Engineer: The target is the bacterial sensory rhodopsin transducer: MTKHGAKIWYFVDGYLPEKIGSGPMEAHEALMILNPNAAAATVLLDFYFENKDPVKGIEVIVGAERVRALRLDHPGDIGDLKIPSLTQYSLRLRSDVDVVAQFGRLDTTQVNMAYYSCAGFCTSSENNEANK

The starting minibinder is: MSFDELVSPEDAARLSRLIAEALAEHPDDDAARNVKYGFLSARFDGDASYLIRTLRRFLREGKRDTRELRRLARRLLAQ

Modelled complex:
Amino acid sequence: MTKHGAKIWYFVDGYLPEKIGSGPMEAHEALMILNPNAAAATVLLDFYFENKDPVKGIEVIVGAERVRALRLDHPGDIGDLKIPSLTQYSLRLRSDVDVVAQFGRLDTTQVNMAYYSCAGFCTSSENNEANK
Amino acid sequence: MSFDELVSPEDAARLSRLIAEALAEHPDDDAARNVKYGFLSARFDGDASYLIRTLRRFLREGKRDTRELRRLARRLLAQ
């Protein structure tokens, strides 16, 4: 059987930059979710923080054979969760079908700007203990 | 505790409706929004432990005039 990604993904280094600068590019972070399957993916996003309880269960639907790009700086993309700038957080993705996910950050606070892309860590879909 | 042990199908429907009503009336109630997330999480994996935490937080920090949702939360936690 050919697997097309995984059901559980971790992106441990979320850190929204300040929105500074007057250019056309806005500082942000984004989560890209590719669903290559013939069925829609029900995805839950779980956010972990340094100094407060996690927020688990933010639901996102990714249609069959579609991609979604979610802005972590846009509360409407993530269930109306507001993540403050300059606050360390981590993200766990849980999906009912195998997906592929990637995380990115554009930081415009410096003259030359910085872009980070992270493939994340995924776990086997056959490990039921990891879903808990 | 499993989701099915905590929440009957009737209570699941009531919880979903009362959450939506509370958030429509108080869109800034983060504790009520956390109950929504907890419900979705528990339904997804069958584990109610996070939902229970969100219900307790809601009773402490949520808007007091959401009386039906608060009554349901107290009843579920008393089981």
């Amino acid at each position: 059987m050919t697997k097309h990604g995984a059901k559980i993904w971790y992106f441990v280094d979320g850190y929204l930059p300040e929105k500074i600068g007057s250019g056309p590019m806005e500082a942000h972070e984004a989560l890209m979710i590719l669903n290559p399957n013939a069925a829609a993916a029900t995805v839950l996003l779980d956010f972990y923080f340094e100094n407060k309880d996690p927020v688990k269960g933010i639901e996102v639907i990714v249609g069959a054979e579609r991609v979604r790009a979610l802005r972590l700086d846009h509360p409407g993309d993530i269930g109306d969760l507001k993540i403050p700038s300059l606050t360390q957080y981590s993200l766990r993705l849980r999906s009912d079908v195998d997906v592929v996910a990637q995380f990115g950050r554009l930081d415009t606070t410096q003259v030359n700007m910085a872009y980070y892309s992270c493939a994340g860590f995924c776990t086997s879909s056959e490990n039921n203990e990891a879903n808990k | 505790m499993s989701f099915d042990e905590l929440v009957s199908p009737e209570d699941a429907a009531r919880l979903s409706r009362l959450i939506a009503e509370a958030l429509a009336e108080h869109p800034d109630d983060d504790a009520a929004r956390n109950v929504k997330y907890g419900f979705l999480s528990a339904r997804f994996d069958g584990d109610a432990s996070y939902l229970i935490r969100t219900l307790r937080r809601f009773l402490r920090e949520g808007k007091r005039d959401t009386r039906e949702l608060r009554r349901l939360a107290r009843r579920l936690l008393a089981q």

Analyst: Every structure and change in binding discussed here is computed, not measured.

Engineer: Compare R33S/S41W/F44N with the starting design, our first parent. Which is predicted to bind more tightly?

Analyst: The parent, by far. All three positions lie in the binder's second helix. R33 rests against target D80, S41 hydrogen-bonds to target R94, and F44 covers target L44, R94, S95 and D96. The variant has no reliable docked structure. Losing the aromatic ring or crowding position 41 could each be responsible.

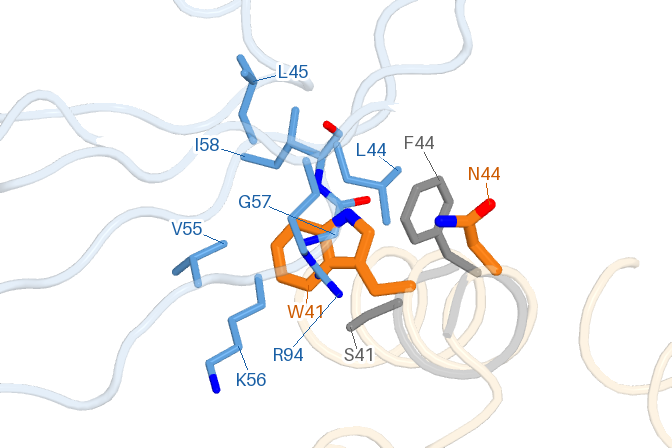
S41W and F44N overlaid on the parent's pose near target L44, K56 and R94, with old side chains gray, new ones orange and target residues blue. Only one of the repeated predictions is pictured each time, with dashes for its possible hydrogen bonds; the text counts only contacts that most of the models share.

Engineer: Is Y37S/T54V expected to be a stronger binder?

Analyst: Yes, it is predicted to be stronger, and becomes the parent. In helix 2, Y37 lay across target V55, G57 and I58 and hydrogen-bonded to the G79 backbone. Serine keeps the G57 and I58 contacts and bonds to the target's K56 backbone instead. Binder position 54, in helix 3, makes no lasting contact either way. The credit could belong to either mutation.

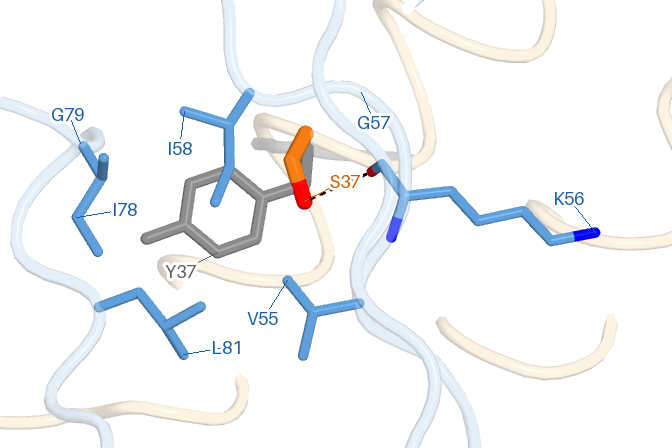
Y37S beside target V55, K56, G57, I58 and G79.

Engineer: Does L40T favour or disfavour binding in the model?

Analyst: It favours predicted binding and is carried forward. The helix 2 leucine only grazed target L44, G57 and E59, whereas threonine settles against L44. Its shorter, branched side chain probably fits this strand surface better while still offering a methyl group to the target's leucine.

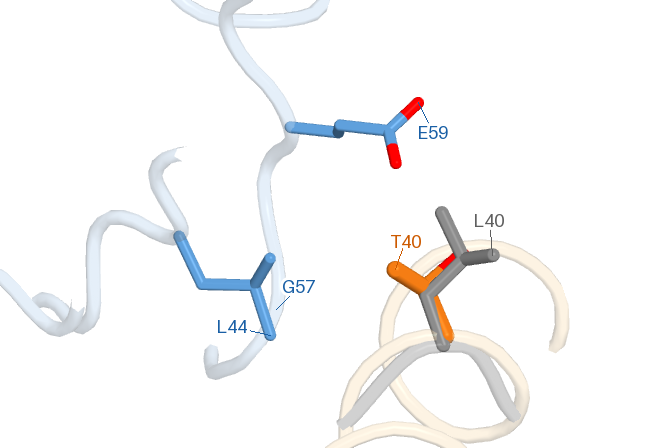
L40T near target L44, G57 and E59.

Engineer: Does E25R bring about stronger predicted binding?

Analyst: No, computed binding matches the parent, which stays. Neither side chain at this helix 1 position holds a contact with the target, which may be why reversing the charge matters so little.

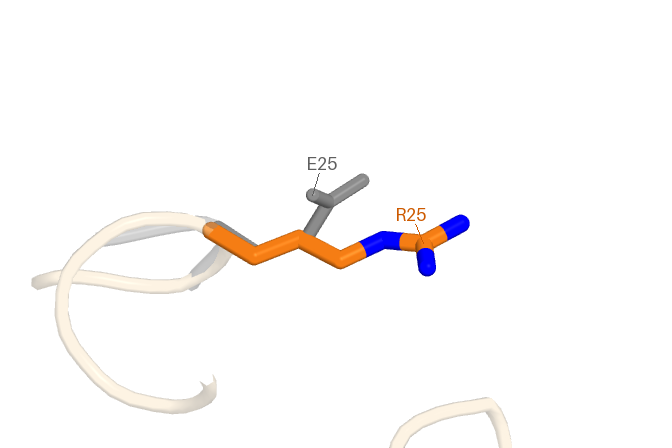
E25R, with no target residue close enough to draw.

Engineer: Next round, D45E against the parent: which should bind more tightly?

Analyst: The parent, by a wide predicted margin. Both acids form a salt bridge from helix 2 to target R94. With glutamate, though, binder F44 loses target S95 and D96, and binder Y50 loses target V55. I infer that accommodating the extra methylene shifts the neighbouring packing, so length matters as well as charge.

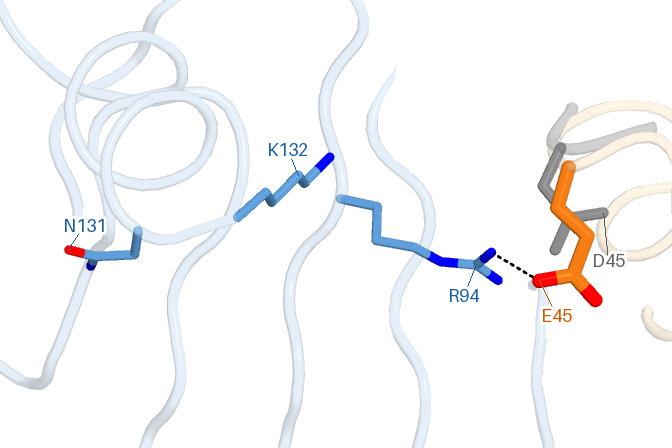
D45E beside target R94, N131 and K132.

Engineer: Is R33K/D47P a stronger binder?

Analyst: No, it is predicted to be much weaker. In the parent, R33 meets target D80, and D47, in the loop after helix 2, touches target K132. The variant cannot be placed with confidence. Lysine keeps the charge but lacks arginine's flat guanidinium group, while proline removes an acid and constrains the loop. Either could hurt.

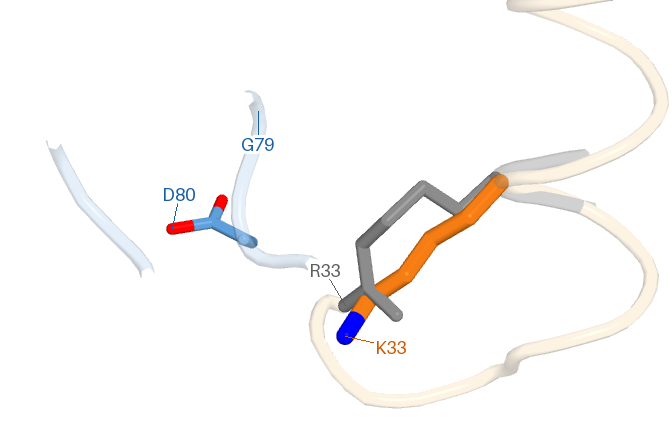
R33K overlaid on the parent's pose near target G79 and D80.

Engineer: What about S37Y, restoring the tyrosine: does it favour or disfavour binding?

Analyst: Neither, in the prediction, so serine stays. Tyrosine regains target V55 and the G79 backbone hydrogen bond but gives up the bond to K56. Binder R57 also gains a salt bridge to target D53. The two arrangements appear equivalent, which cautions against crediting serine alone for the gain in round two.

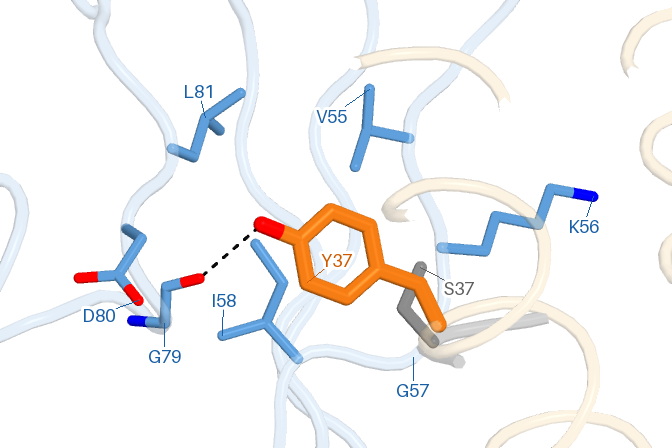
S37Y beside target V55, K56, G57, I58 and G79.

Engineer: Does R33Y/F44Y/D47L bring about stronger binding?

Analyst: No, predicted binding weakens sharply, and no dependable pose emerges. The binder loses a positive charge beside target D80 and a negative one beside target K132, and adds a hydroxyl to the ring lying on target L44. Their separate costs cannot be read from this round.

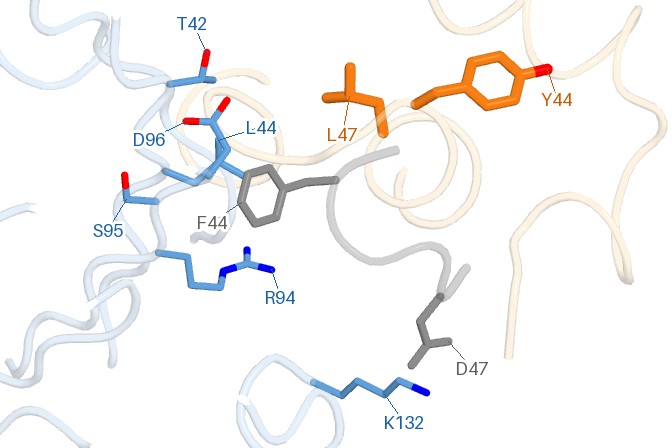
F44Y and D47L overlaid on the parent's pose near target L44, R94, D96 and K132.

Engineer: Between S37Q/S41Y and the parent, which is the tighter binder?

Analyst: The parent is predicted to be far tighter. Its S37 bonds to the target's K56 backbone, while S41 sits against K56 and bonds to target R94. The variant's placement is uncertain. Since position 37 accepts a tyrosine, I suspect bulk at 41 more, though glutamine is not cleared.

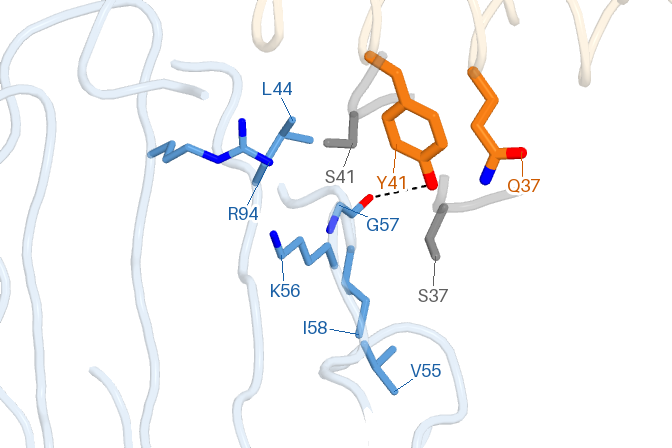
S37Q and S41Y near target K56, G57, I58 and R94.

Engineer: Is S37A/F44R/D47R any stronger?

Analyst: No, it is modelled as far weaker, with no convincing docking. Alanine cannot make serine's hydrogen bond to the target's K56 backbone. The arginines replace a ring beside target R94 and an acid beside target K132, so charge repulsion is plausible, alongside lost packing.

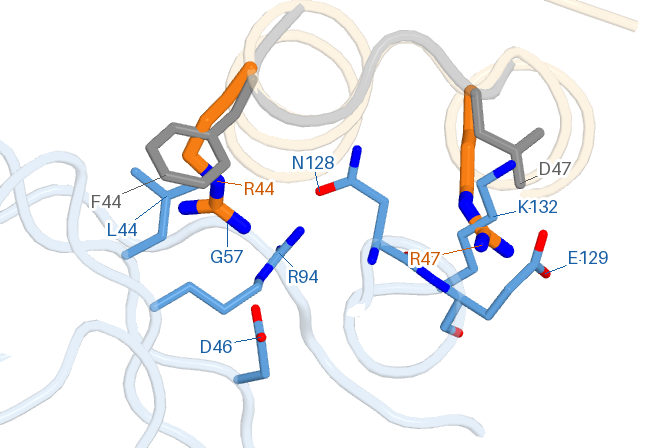
F44R and D47R overlaid on the parent's pose near target L44, R94 and K132.

Engineer: Comment on whether R33K/S41W/Y50F favours or disfavours binding.

Analyst: It strongly disfavours predicted binding. Y50, in binder helix 3, lies along target P54, V55 and K56 and hydrogen-bonds to the backbone of P54 and K56. Phenylalanine lacks the hydroxyl for that. But the variant has no trustworthy pose, and both other mutations appear in earlier losses, so the hydroxyl's worth remains unknown.

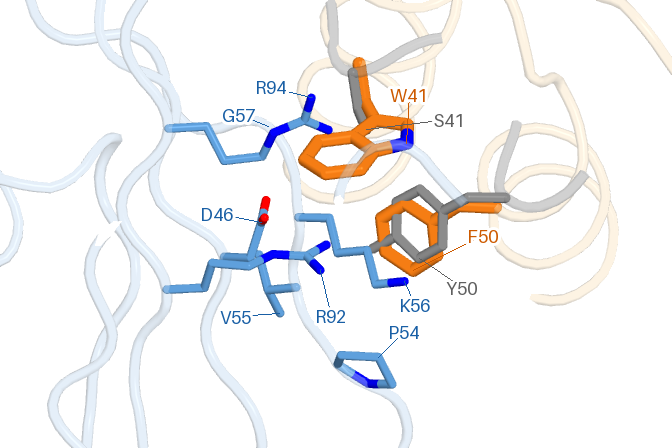
S41W and Y50F near target P54, V55, K56 and R94.

Engineer: Does N34Q/F44L/Y50L lead to tighter binding?

Analyst: No, computed binding falls steeply, leaving the complex unresolved. Binder N34, in helix 2, only brushes target V55, whereas F44 and Y50 both make broad contacts. Leucines remain hydrophobic, but probably cannot reproduce those flat ring surfaces or the tyrosine's backbone bonds.

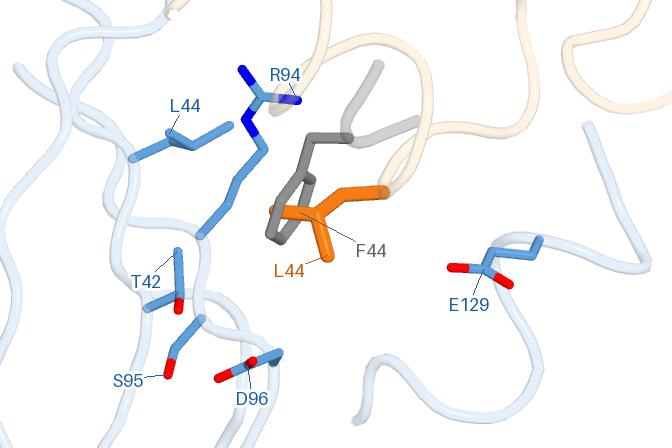
F44L near target T42, L44, R94, S95 and D96.

Engineer: Compare R53L with the parent. Which holds the target more tightly?

Analyst: The parent, by a large predicted margin. Binder R53, in helix 3, forms a salt bridge with target D53. Leucine cannot, and the binder adopts a different pose, with that leucine against target T42, L44 and D96. The charge pair seems to help set the orientation, and the new packing does not compensate.

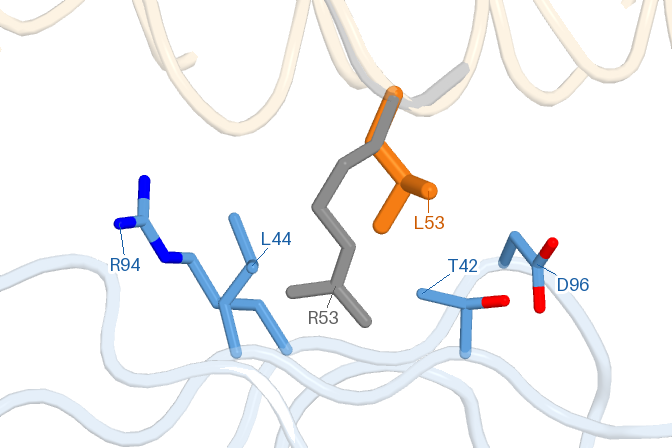
R53L near target T42, L44, R94 and D96, with the old binder laid onto the variant's pose.

Engineer: Is S41Y on its own a stronger binder?

Analyst: No, it is predicted to be far weaker. This single mutation is enough to leave the docking uncertain. Serine fits between target K56 and R94 and hydrogen-bonds to the latter, and a large ring probably has no room there. That could also account for the earlier losses containing tyrosine or tryptophan at 41.

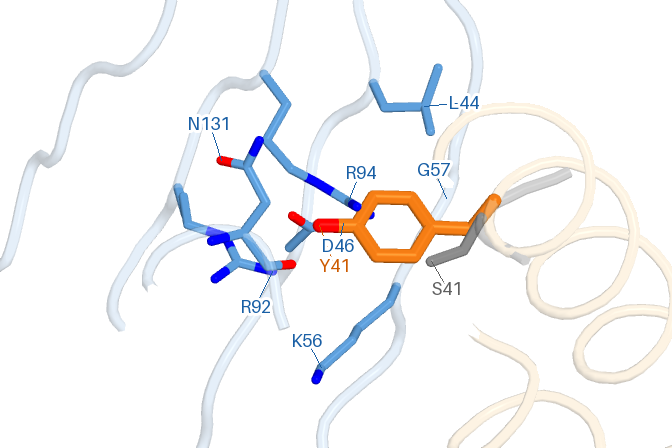
S41Y overlaid on the parent's pose near target K56, R92 and R94.

Engineer: Does S41G/F44V favour or disfavour binding?

Analyst: It heavily disfavours binding in the model, which finds no settled pose. Glycine removes the hydroxyl that bonds to target R94, and valine offers much less surface to target L44, S95 and D96. Both also tend to form helices poorly. With the two combined, I cannot say whether small size alone suffices at 41.

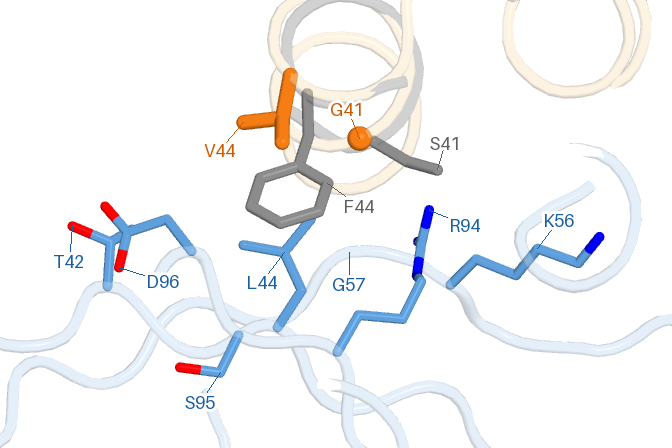
S41G and F44V overlaid on the parent's pose near target L44, K56, R94 and D96.

Engineer: Does F44Y/D47E bring about stronger binding?

Analyst: No, predicted binding weakens, and the parent stays. Tyrosine keeps target L44 and R94 and hydrogen-bonds to the S95 backbone, but no longer packs against S95 and D96. Glutamate at binder 47 lets go of target K132. Binder R33 gains a salt bridge to target D80, yet the new polar contacts apparently fail to offset the losses. Either mutation may be at fault.

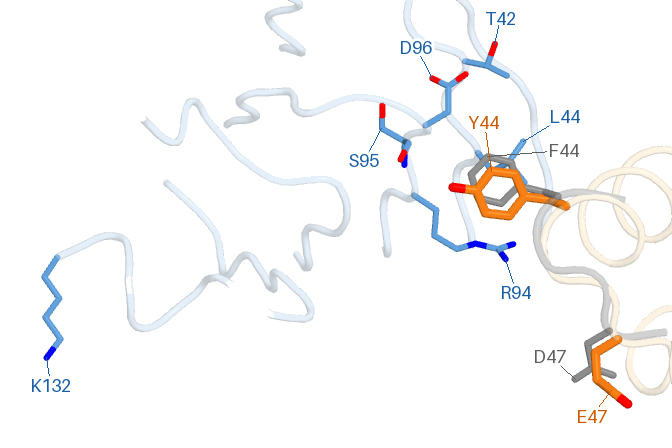
F44Y and D47E near target L44, R94, S95, D96 and K132.

Engineer: Set A20D/E25R/F44W against the parent. Which binds more tightly?

Analyst: The variant is predicted to, and becomes the parent. Tryptophan keeps target L44, R94, S95 and D96 and extends to T42. Binder positions 20 and 25, in helix 1, have no persistent target contacts, and E25R alone was neutral. The larger ring is the likeliest cause, although it is never tested separately. Binder R33 again forms the salt bridge to target D80, but that also appeared in the previous round's loss.

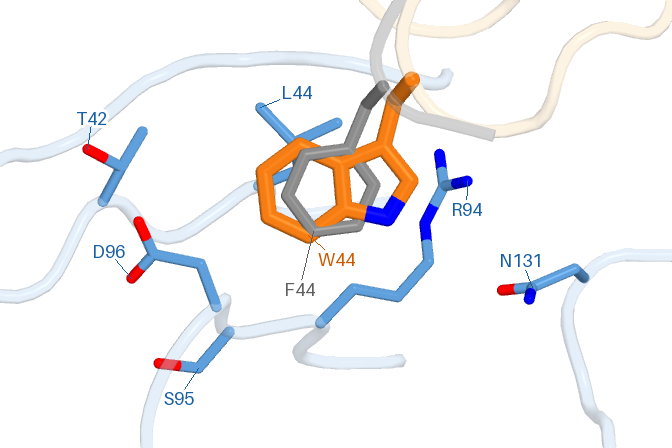
F44W beside target T42, L44, R94, S95 and D96.

Engineer: Which design comes out best overall?

Analyst: That one, carrying A20D/E25R/Y37S/L40T/F44W/T54V. It is predicted to bind far better than the start, with a confidently modelled interface.

Its sequence is: MSFDELVSPEDAARLSRLIDEALARHPDDDAARNVKSGFTSARWDGDASYLIRVLRRFLREGKRDTRELRRLARRLLAQ

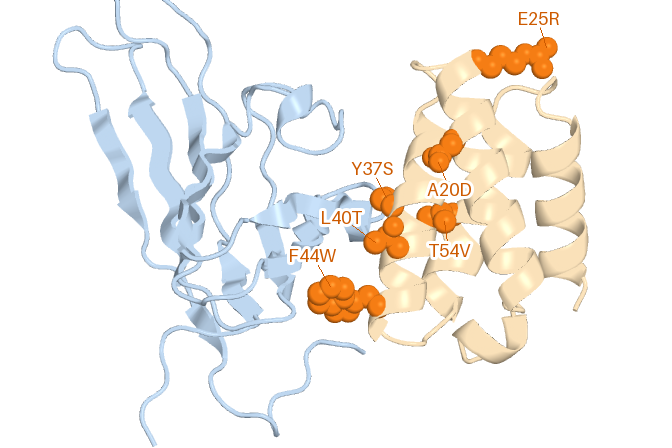
The whole final complex, with the target pale blue, the binder pale orange and side chains that differ from the start as orange spheres.

Engineer: What does this target want from a binder?

Analyst: The predictions favour a second helix fitted closely to the target's strands. Binder position 44 carries a large aromatic ring, tryptophan in the best design, over target T42, L44 and R94 through D96. Threonine at binder 40 adds compact packing on target L44. Target R94 is met by a small hydrogen-bonding serine at 41 and a short acid, aspartate, at 45. Binder 37 accepts serine or tyrosine.

From helix 3, binder Y50 engages the target backbone at P54 and K56, and binder R53 pairs with target D53. Binder R33 supplies another charge pair, with target D80.

The clearest things to avoid, each a large predicted loss on its own, are tyrosine at binder 41, glutamate at 45 and leucine at 53. Non-aromatic residues at 44, and any replacement at 33, 47 or 50, also fare badly, but only ever in combinations, so the case for preserving those side chains is less certain.